# Tuning a helical minibinder against ribosomal protein uL1

The target was the large ribosomal subunit protein uL1 from Candidatus Bathyarchaeota, possibly a single domain of it.

Target sequence: MPLDNKTILEAIKQAKSKAGDKKFNQTIDLILDIQEIDMKAPEGKIQEIVELPHDTLKPNTVCVIAAGETALKAKNAGADRVVERADLDDLNGKKKELRQLASQYDVFICEVQFMPLVGRILGPVLGPRGKMPIPVPPNSDIAAIIAKHRKTVVVRMRNQPIIQVSVGSQQMKDEDLTDNTMVILRVLDGKLKRGLKNVKFAFIKTSMGEPVKIKP

Starting binder, 66 residues: DENPIEALLIRVIIEIREILREFESRKDDKDDDYYDEEEEDYIDFFEIMLERLIKFLEEERKKQRQ

The predicted pose of the binder on its target:
């Protein structure tokens, strides 16, 4: 079943027309039913960060885990939170505060040297939420990395052979939503064992609307 | 002297592999019929982290080698 620009655009138009109530800017989701994959094997565990070419009009909140100059640069670049080494040490073992931190921010960016420590302290709260820290090496342009991740989405498959991911919002142009969808599909074609042949059915829906199957 | 970013990535990758080895050792000491879901979440978390760092290392090696 070809998933191309034309069929996706048509499905988006249908999903918007079926939404009915236009008072709210609903999220537009791509839903993929996955076939012929072993959910217990590594092939059944997908966790990918995808930068969308078009702004979804709902930017991520960004937490940066860093020290020294990188931490200062992150603060100056407008990170929503900067967590330094001492903050991590203070949070260790404080399950309620760790859960709050994990829930409060959409994206976590972490200096490479802190990744093992972050894994030990935040892994139990970030892992289940699909909020894997993005590593940044020394001398990175942290301002550019923060800006980039304002418009990323997480493409995740876990426990069920279903992928559901936001491609944008209802107020976006249909063509821009199509472009975002195509980028996600290209990433999945490269990540899935059999590429898009692992996709049984594909649907587009608004958050409150009925799903529309993507048809040739 | 060659590539300090590459050296850092290798050290962090090694540290994460040691953490994963530590979890696998604990898993071997437990009842074979029982899985600890929290411990499995840690393993999955570190495996994804490792995969990302290995990709970064590969990209760094392609850029330049000293």
């Amino acid at each position: 079943m070809p998933l191309d620009n034309k069929t996706i655009l048509e499905a988006i138009k249908q999903a918007k027309s079926k939404a009915g109530d236009k008072k709210f800017n609903q999220t537009i989701d791509l839903i993929l039913d996955i076939q012929e994959i072993d959910m217990k094997a590594p092939e059944g565990k997908i966790q990918e960060i995808v930068e969308l070419p078009h702004d979804t009009l709902k930017p991520n909140t960004v937490c940066v885990i860093a020290a020294g100059e990188t931490a200062l640069k992150a603060k100056n670049a407008g990170a929503d939170r900067v967590v330094e080494r001492a903050d991590l040490d203070d949070l260790n073992g404080k399950k309620k505060e760790l859960r709050q931190l994990a829930s409060q921010y959409d994206v976590f960016i972490c200096e490479v040297q802190f990744m093992p420590l972050v894994g030990r302290i935040l892994g139990p709260v970030l892992g289940p939420r699909g909020k894997m820290p993005i590593p940044v090496p020394p001398n990175s342009d942290i301002a550019a990395i923060i800006a980039k991740h304002r418009k990323t989405v997480v493409v995740r498959m876990r426990n069920q052979p279903i992928i559901q991911v936001s491609v944008g919002s209802q107020q976006m142009k249909d063509e821009d939503l199509t472009d975002n969808t195509m980028v996600i599909l290209r990433v999945l074609d490269g990540k899935l064992k059999r590429g898009l042949k692992n996709v049984k059915f594909a649907f587009i829906k608004t958050s409150m609307g009925e799903p529309v199957k993507i048809k040739p | 002297d060659e590539n300090p970013i590459e050296a850092l990535l290798i050290r962090v990758i090694i540290e994460i592999r040691e953490i994963l080895r530590e979890f696998e050792s604990r898993k071997d000491d437990k009842d074979d019929d029982y899985y600890d879901e929290e411990e499995e979440d840690y393993i999955d978390f570190f495996e994804i982290m490792l995969e990302r760092l290995i990709k970064f290392l590969e990209e760094e090696r392609k850029k330049q080698r000293q």

The binder laid two helices across a largely nonpolar site on the target, formed by the helical stretch from V112 to G127, the segment from M132 to P138, and a strand carrying Q47 to I49. Charged target residues, including K45, E48, R120, R158 and K191, bordered it. All structures and binding effects described here were computed, not measured.

## 1. Position 55

Swapping K to R at position 55 was predicted to leave the binder about as potent as the starting design. Either side chain held a positive charge near the target's K191, so the potential repulsion remained.

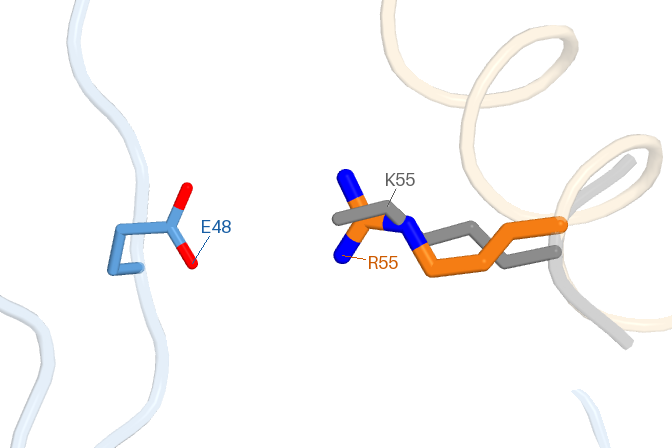
K to R at position 55 near target E48, with the old side chain gray, the new one orange and target residues blue. Throughout, dashed lines are the polar contacts of just the one model drawn; the text goes by what most predictions agree on, which may be fewer bonds.

## 2. Position 15

Next came E to L at position 15, which diminished predicted binding. Leucine rested on the target's P116 as glutamate had, but the binder's E22 lost its salt bridge to target R120, and binder M49 left target P133. Extra hydrophobicity bought no new partner.

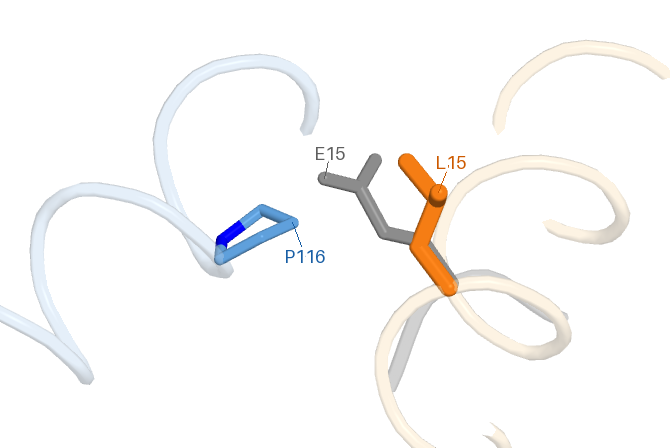
E to L at position 15, beside target P116.

## 3. Positions 45 and 55

Per the model, F to E at position 45 with K to L at position 55 probably impaired recognition, and no reliable binding pose emerged. The binder's F45 had nestled among the target's G119, G123, L126, G127, M132 and P133. Burying a carboxylate there would be costly, though neither swap was tested alone.

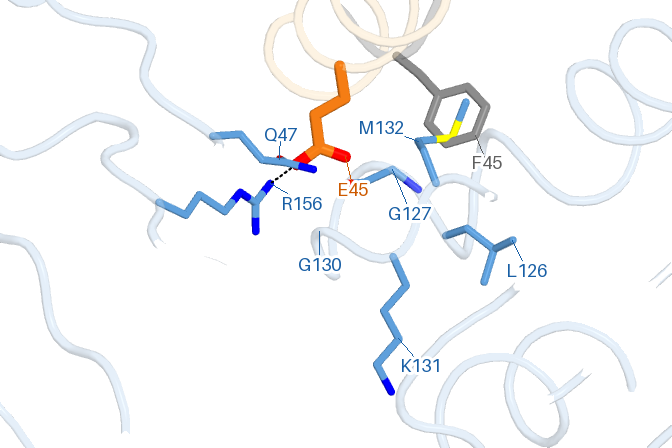
F to E at position 45, with target residues including L126, G127 and M132.

## 4. Position 37

E to R at position 37 left the expected potency about level with the current lead, still the starting design. Glutamate had no lasting target contact, and arginine brought a like charge near the target's R158 at no evident cost.

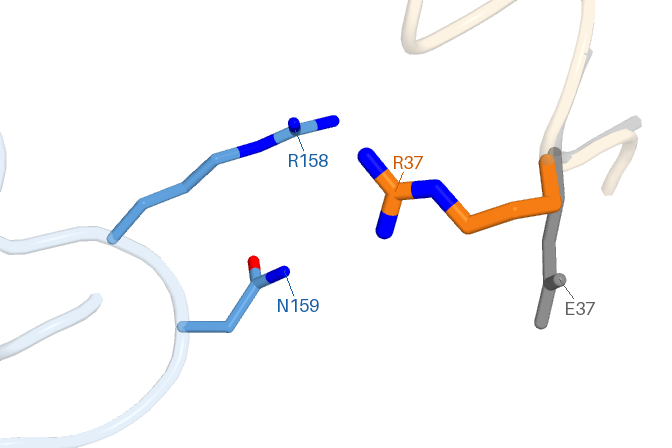
E to R at position 37, with target R158 and N159.

## 5. Position 40

With E to L at position 40, modelled binding fell. Glutamate had only grazed the target's K45, and leucine found no stable partner. Binder I16 also slipped off target P116, while small contacts formed elsewhere. Losing a weak charge attraction may have mattered, but the contacts gave no clear explanation.

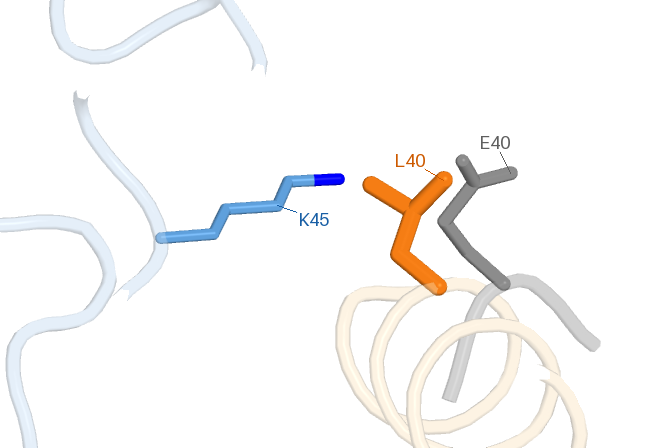
E to L at position 40, near target K45.

## 6. Positions 19 and 46

I to K at position 19 plus F to H at position 46 was predicted to impair recognition. The binder's I19 had covered target P116 and R120, and its F46 target G119 and R120. Lysine held neither contact, and histidine kept only G119. Binder E22 and Y42 also let go of R120, suggesting that nonpolar packing around this arginine supported the neighbouring polar bonds.

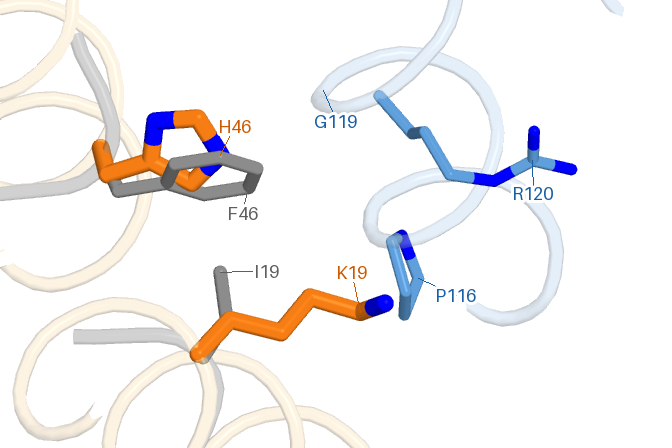
I to K at position 19 and F to H at position 46, with target P116, G119 and R120.

## 7. Positions 12 and 52

V to W at position 12 and R to W at position 52 together made the binder far less potent in the prediction, with no dependable pose. Binder V12 had fitted against target V112 and P116, while binder R52 lay on target I49 and M132 and hydrogen-bonded to the M132 backbone. Either tryptophan may have been too bulky.

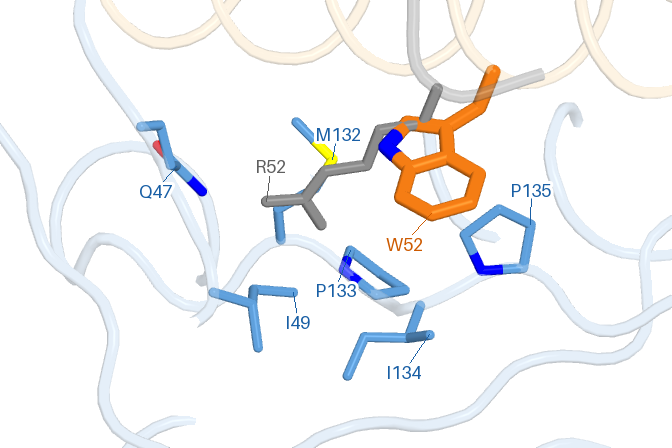
R to W at position 52, with target residues including Q47, I49 and M132.

## 8. Position 42

Y to H at position 42 greatly enhanced computed binding. Tyrosine had packed against the target's R120 and P124 and hydrogen-bonded to the R120 backbone. Histidine bonded instead to the G119 backbone and lay against G123 and P124. Binder R52 also moved its backbone hydrogen bond from target M132 to Q47. The shorter ring plausibly seated closer to this glycine-rich helix, whose backbone is unusually accessible. This design became the current lead.

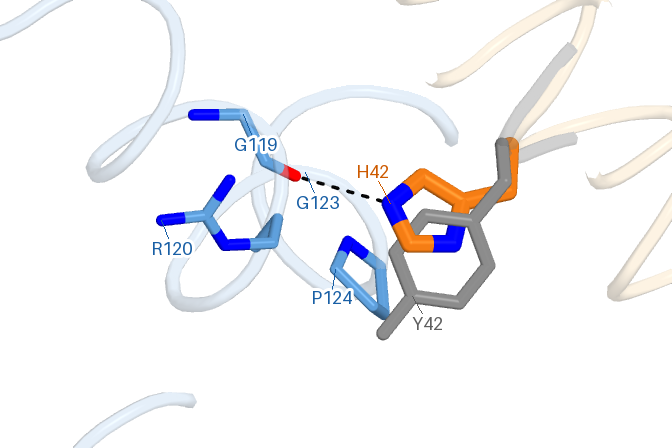
Y to H at position 42, with target G119, R120, G123 and P124.

## 9. Positions 15 and 49

Per the model, E to Q at position 15 with M to E at position 49 probably weakened recognition. The new side chains still touched target P116 and M115, respectively, but binder H42 left target G123, and its hydrogen bond moved from G119 to R120. A charge against nonpolar M115 was a plausible culprit, although the swap at 15 could have contributed.

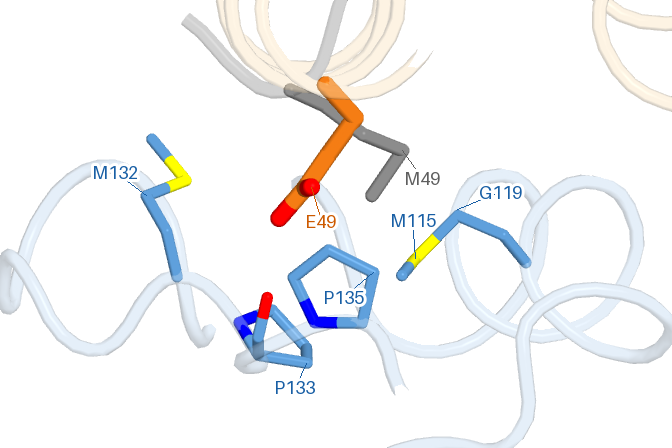
M to E at position 49, with target residues including M115, M132 and P133.

## 10. Positions 53 and 55

L to M at position 53 with K to R at position 55 rendered the binder more potent than the current lead, by prediction. Leucine had touched only target P135 in that lead, whereas flexible methionine also reached V112 and M115. Arginine formed a salt bridge with target E48, though it remained near K191. The arginine swap had been neutral alone, which hinted at methionine, but that test predated H42. Both swaps joined H42 in the current lead.

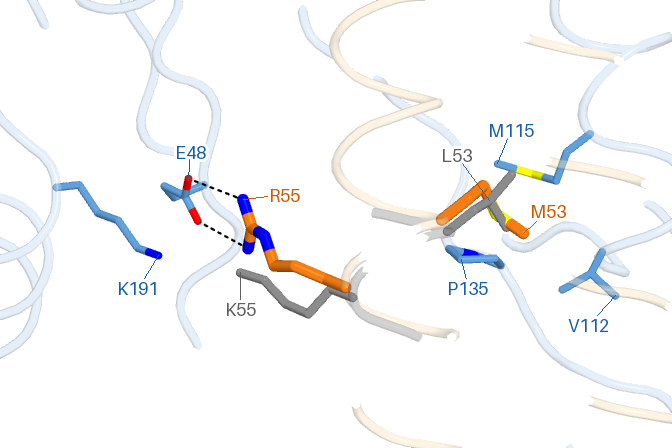
L to M at position 53 and K to R at position 55, with target E48, V112, M115, P135 and K191.

## 11. Positions 11 and 52

R to Q at position 11, together with R to Y at position 52, left predicted binding essentially unaffected. Position 11 stayed clear of the target. Tyrosine reproduced arginine's hydrogen bond to the target's Q47 backbone and its packing on I49 and M132, so a positive charge seemed dispensable at 52.

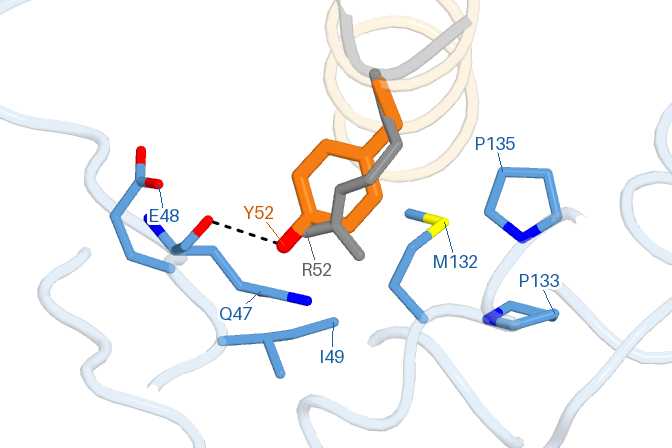
R to Y at position 52, with target residues including Q47, I49 and M132.

## 12. Position 28

In the model, D to R at position 28 probably left recognition intact. Neither side chain engaged the target, so the reversed charge had little to act on.

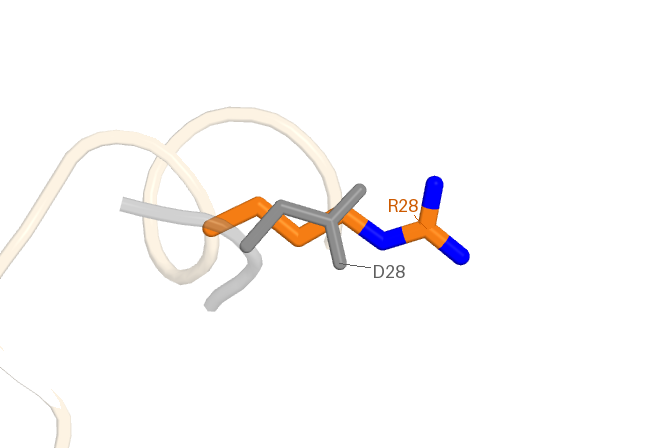
D to R at position 28, with no target residue close enough to draw.

## 13. Positions 45 and 53

F to M at position 45 and M to D at position 53 sharply lowered expected potency, and the model could not settle on a pose. The pair removed the ring from the patch around target G123 and L126 and put a charge where methionine had met target V112, M115 and P135. Either could have been responsible.

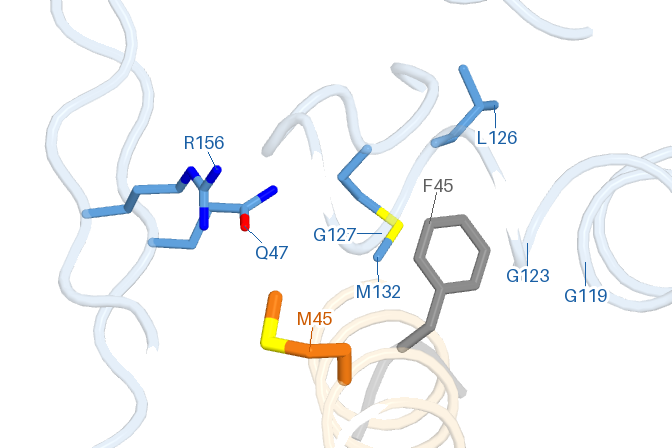
F to M at position 45, laid onto the earlier design's pose, with target residues including G123, L126 and M132.

## 14. Position 46

F to T at position 46 greatly diminished modelled binding. Phenylalanine had covered the target's G119 and R120, whereas threonine made no lasting contact, and binder R52 came off target I49. The short, polar side chain probably could not fill the space.

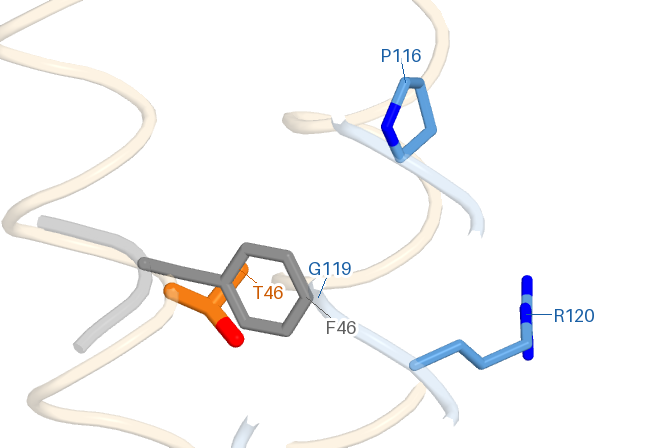
F to T at position 46, with target P116, G119 and R120.

## 15. Positions 46 and 52

F to L at position 46 with R to Y at position 52 was predicted to preserve recognition. Leucine kept target G119, now also touched by binder M49, but not R120, and tyrosine again stood in for arginine. Set beside threonine and histidine, this suggested that 46 needed nonpolar bulk more than a ring.

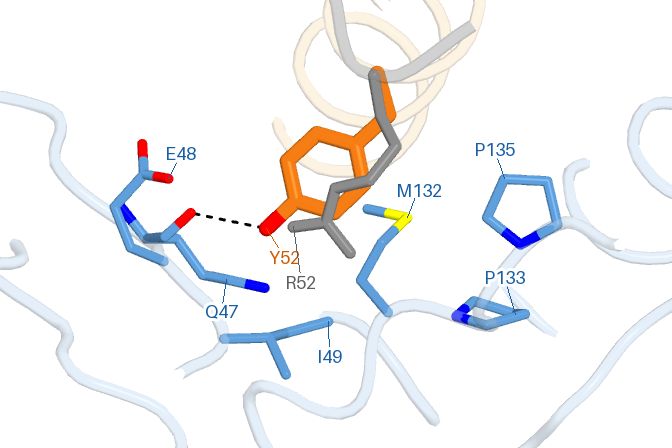
R to Y at position 52, beside target Q47, I49 and M132.

## 16. Positions 37 and 52

Combining E to R at position 37 with R to Y at position 52 left computed potency near that of the current lead. Either residue at 37 merely brushed the target's N159, and tyrosine retained arginine's contacts at 52.

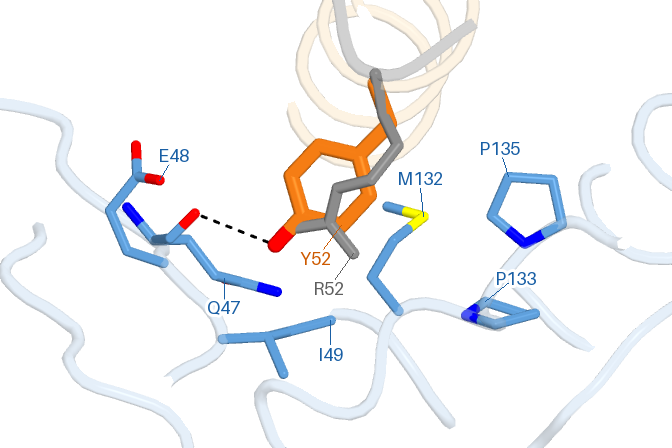
R to Y at position 52, with nearby target residues including Q47, I49 and M132.

## 17. Positions 33 and 60

D to K at position 33 and E to Q at position 60 had little effect on predicted binding. Neither position, one in the binder's loop and one late in its second helix, engaged the target before or after.

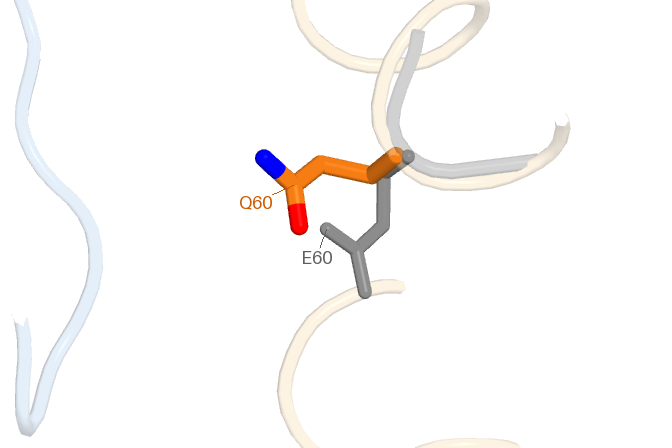
E to Q at position 60, with no target residue near enough to show.

## 18. Position 11

Per the model, R to Q at position 11 alone probably left recognition unchanged. Neither side chain held a target contact. This also made it unlikely that the swap had masked an effect of tyrosine in design 11.

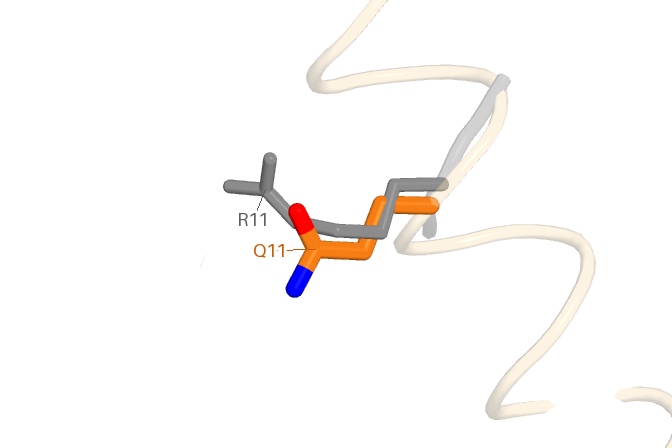
R to Q at position 11, with no target residue within drawing range.

## What the target favored

Design 10 was the best overall, predicted to bind far better than the start through a confidently modelled interface. It carried Y to H at position 42, L to M at position 53 and K to R at position 55.

Final binder: DENPIEALLIRVIIEIREILREFESRKDDKDDDYYDEEEEDHIDFFEIMLERMIRFLEEERKKQRQ

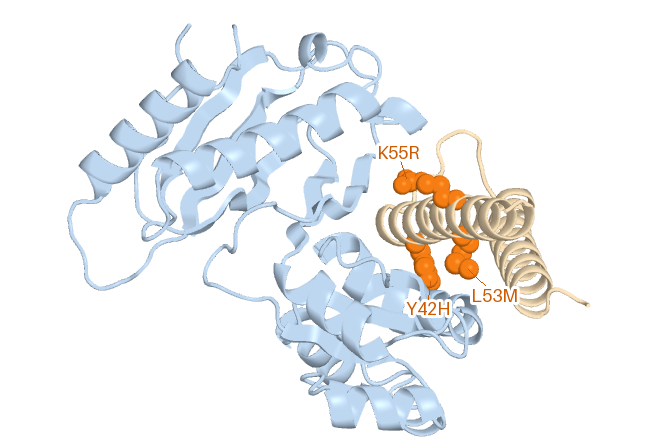
The final complex, with the target pale blue, the binder pale orange and side chains differing from the start as orange spheres.

The predictions favored a nonpolar core on the binder's second helix: phenylalanine at 45, phenylalanine or leucine at 46, and methionine at 49 and 53, flanked by I48 and F56. From the first helix, L8, L9, V12 and I19 covered the target's surface around V112 and P116. The clearest gain came from histidine at 42, a compact ring hydrogen-bonded to the target's G119 backbone. Position 52 accepted arginine or tyrosine, each combining packing with a backbone hydrogen bond.

At the rim, the favored design paired binder E22, D41, D44 and R55 with target R120, R158, K45 and E48, respectively. Binder positions 11, 28, 33, 37 and 60 tolerated charge changes without benefit. The predictions argued against threonine at 46 and leucine in place of glutamate at 15 or 40. On the weaker evidence of paired swaps, they also disfavored charges at 19, 45, 49 or 53, histidine at 46, and tryptophan at 12 or 52.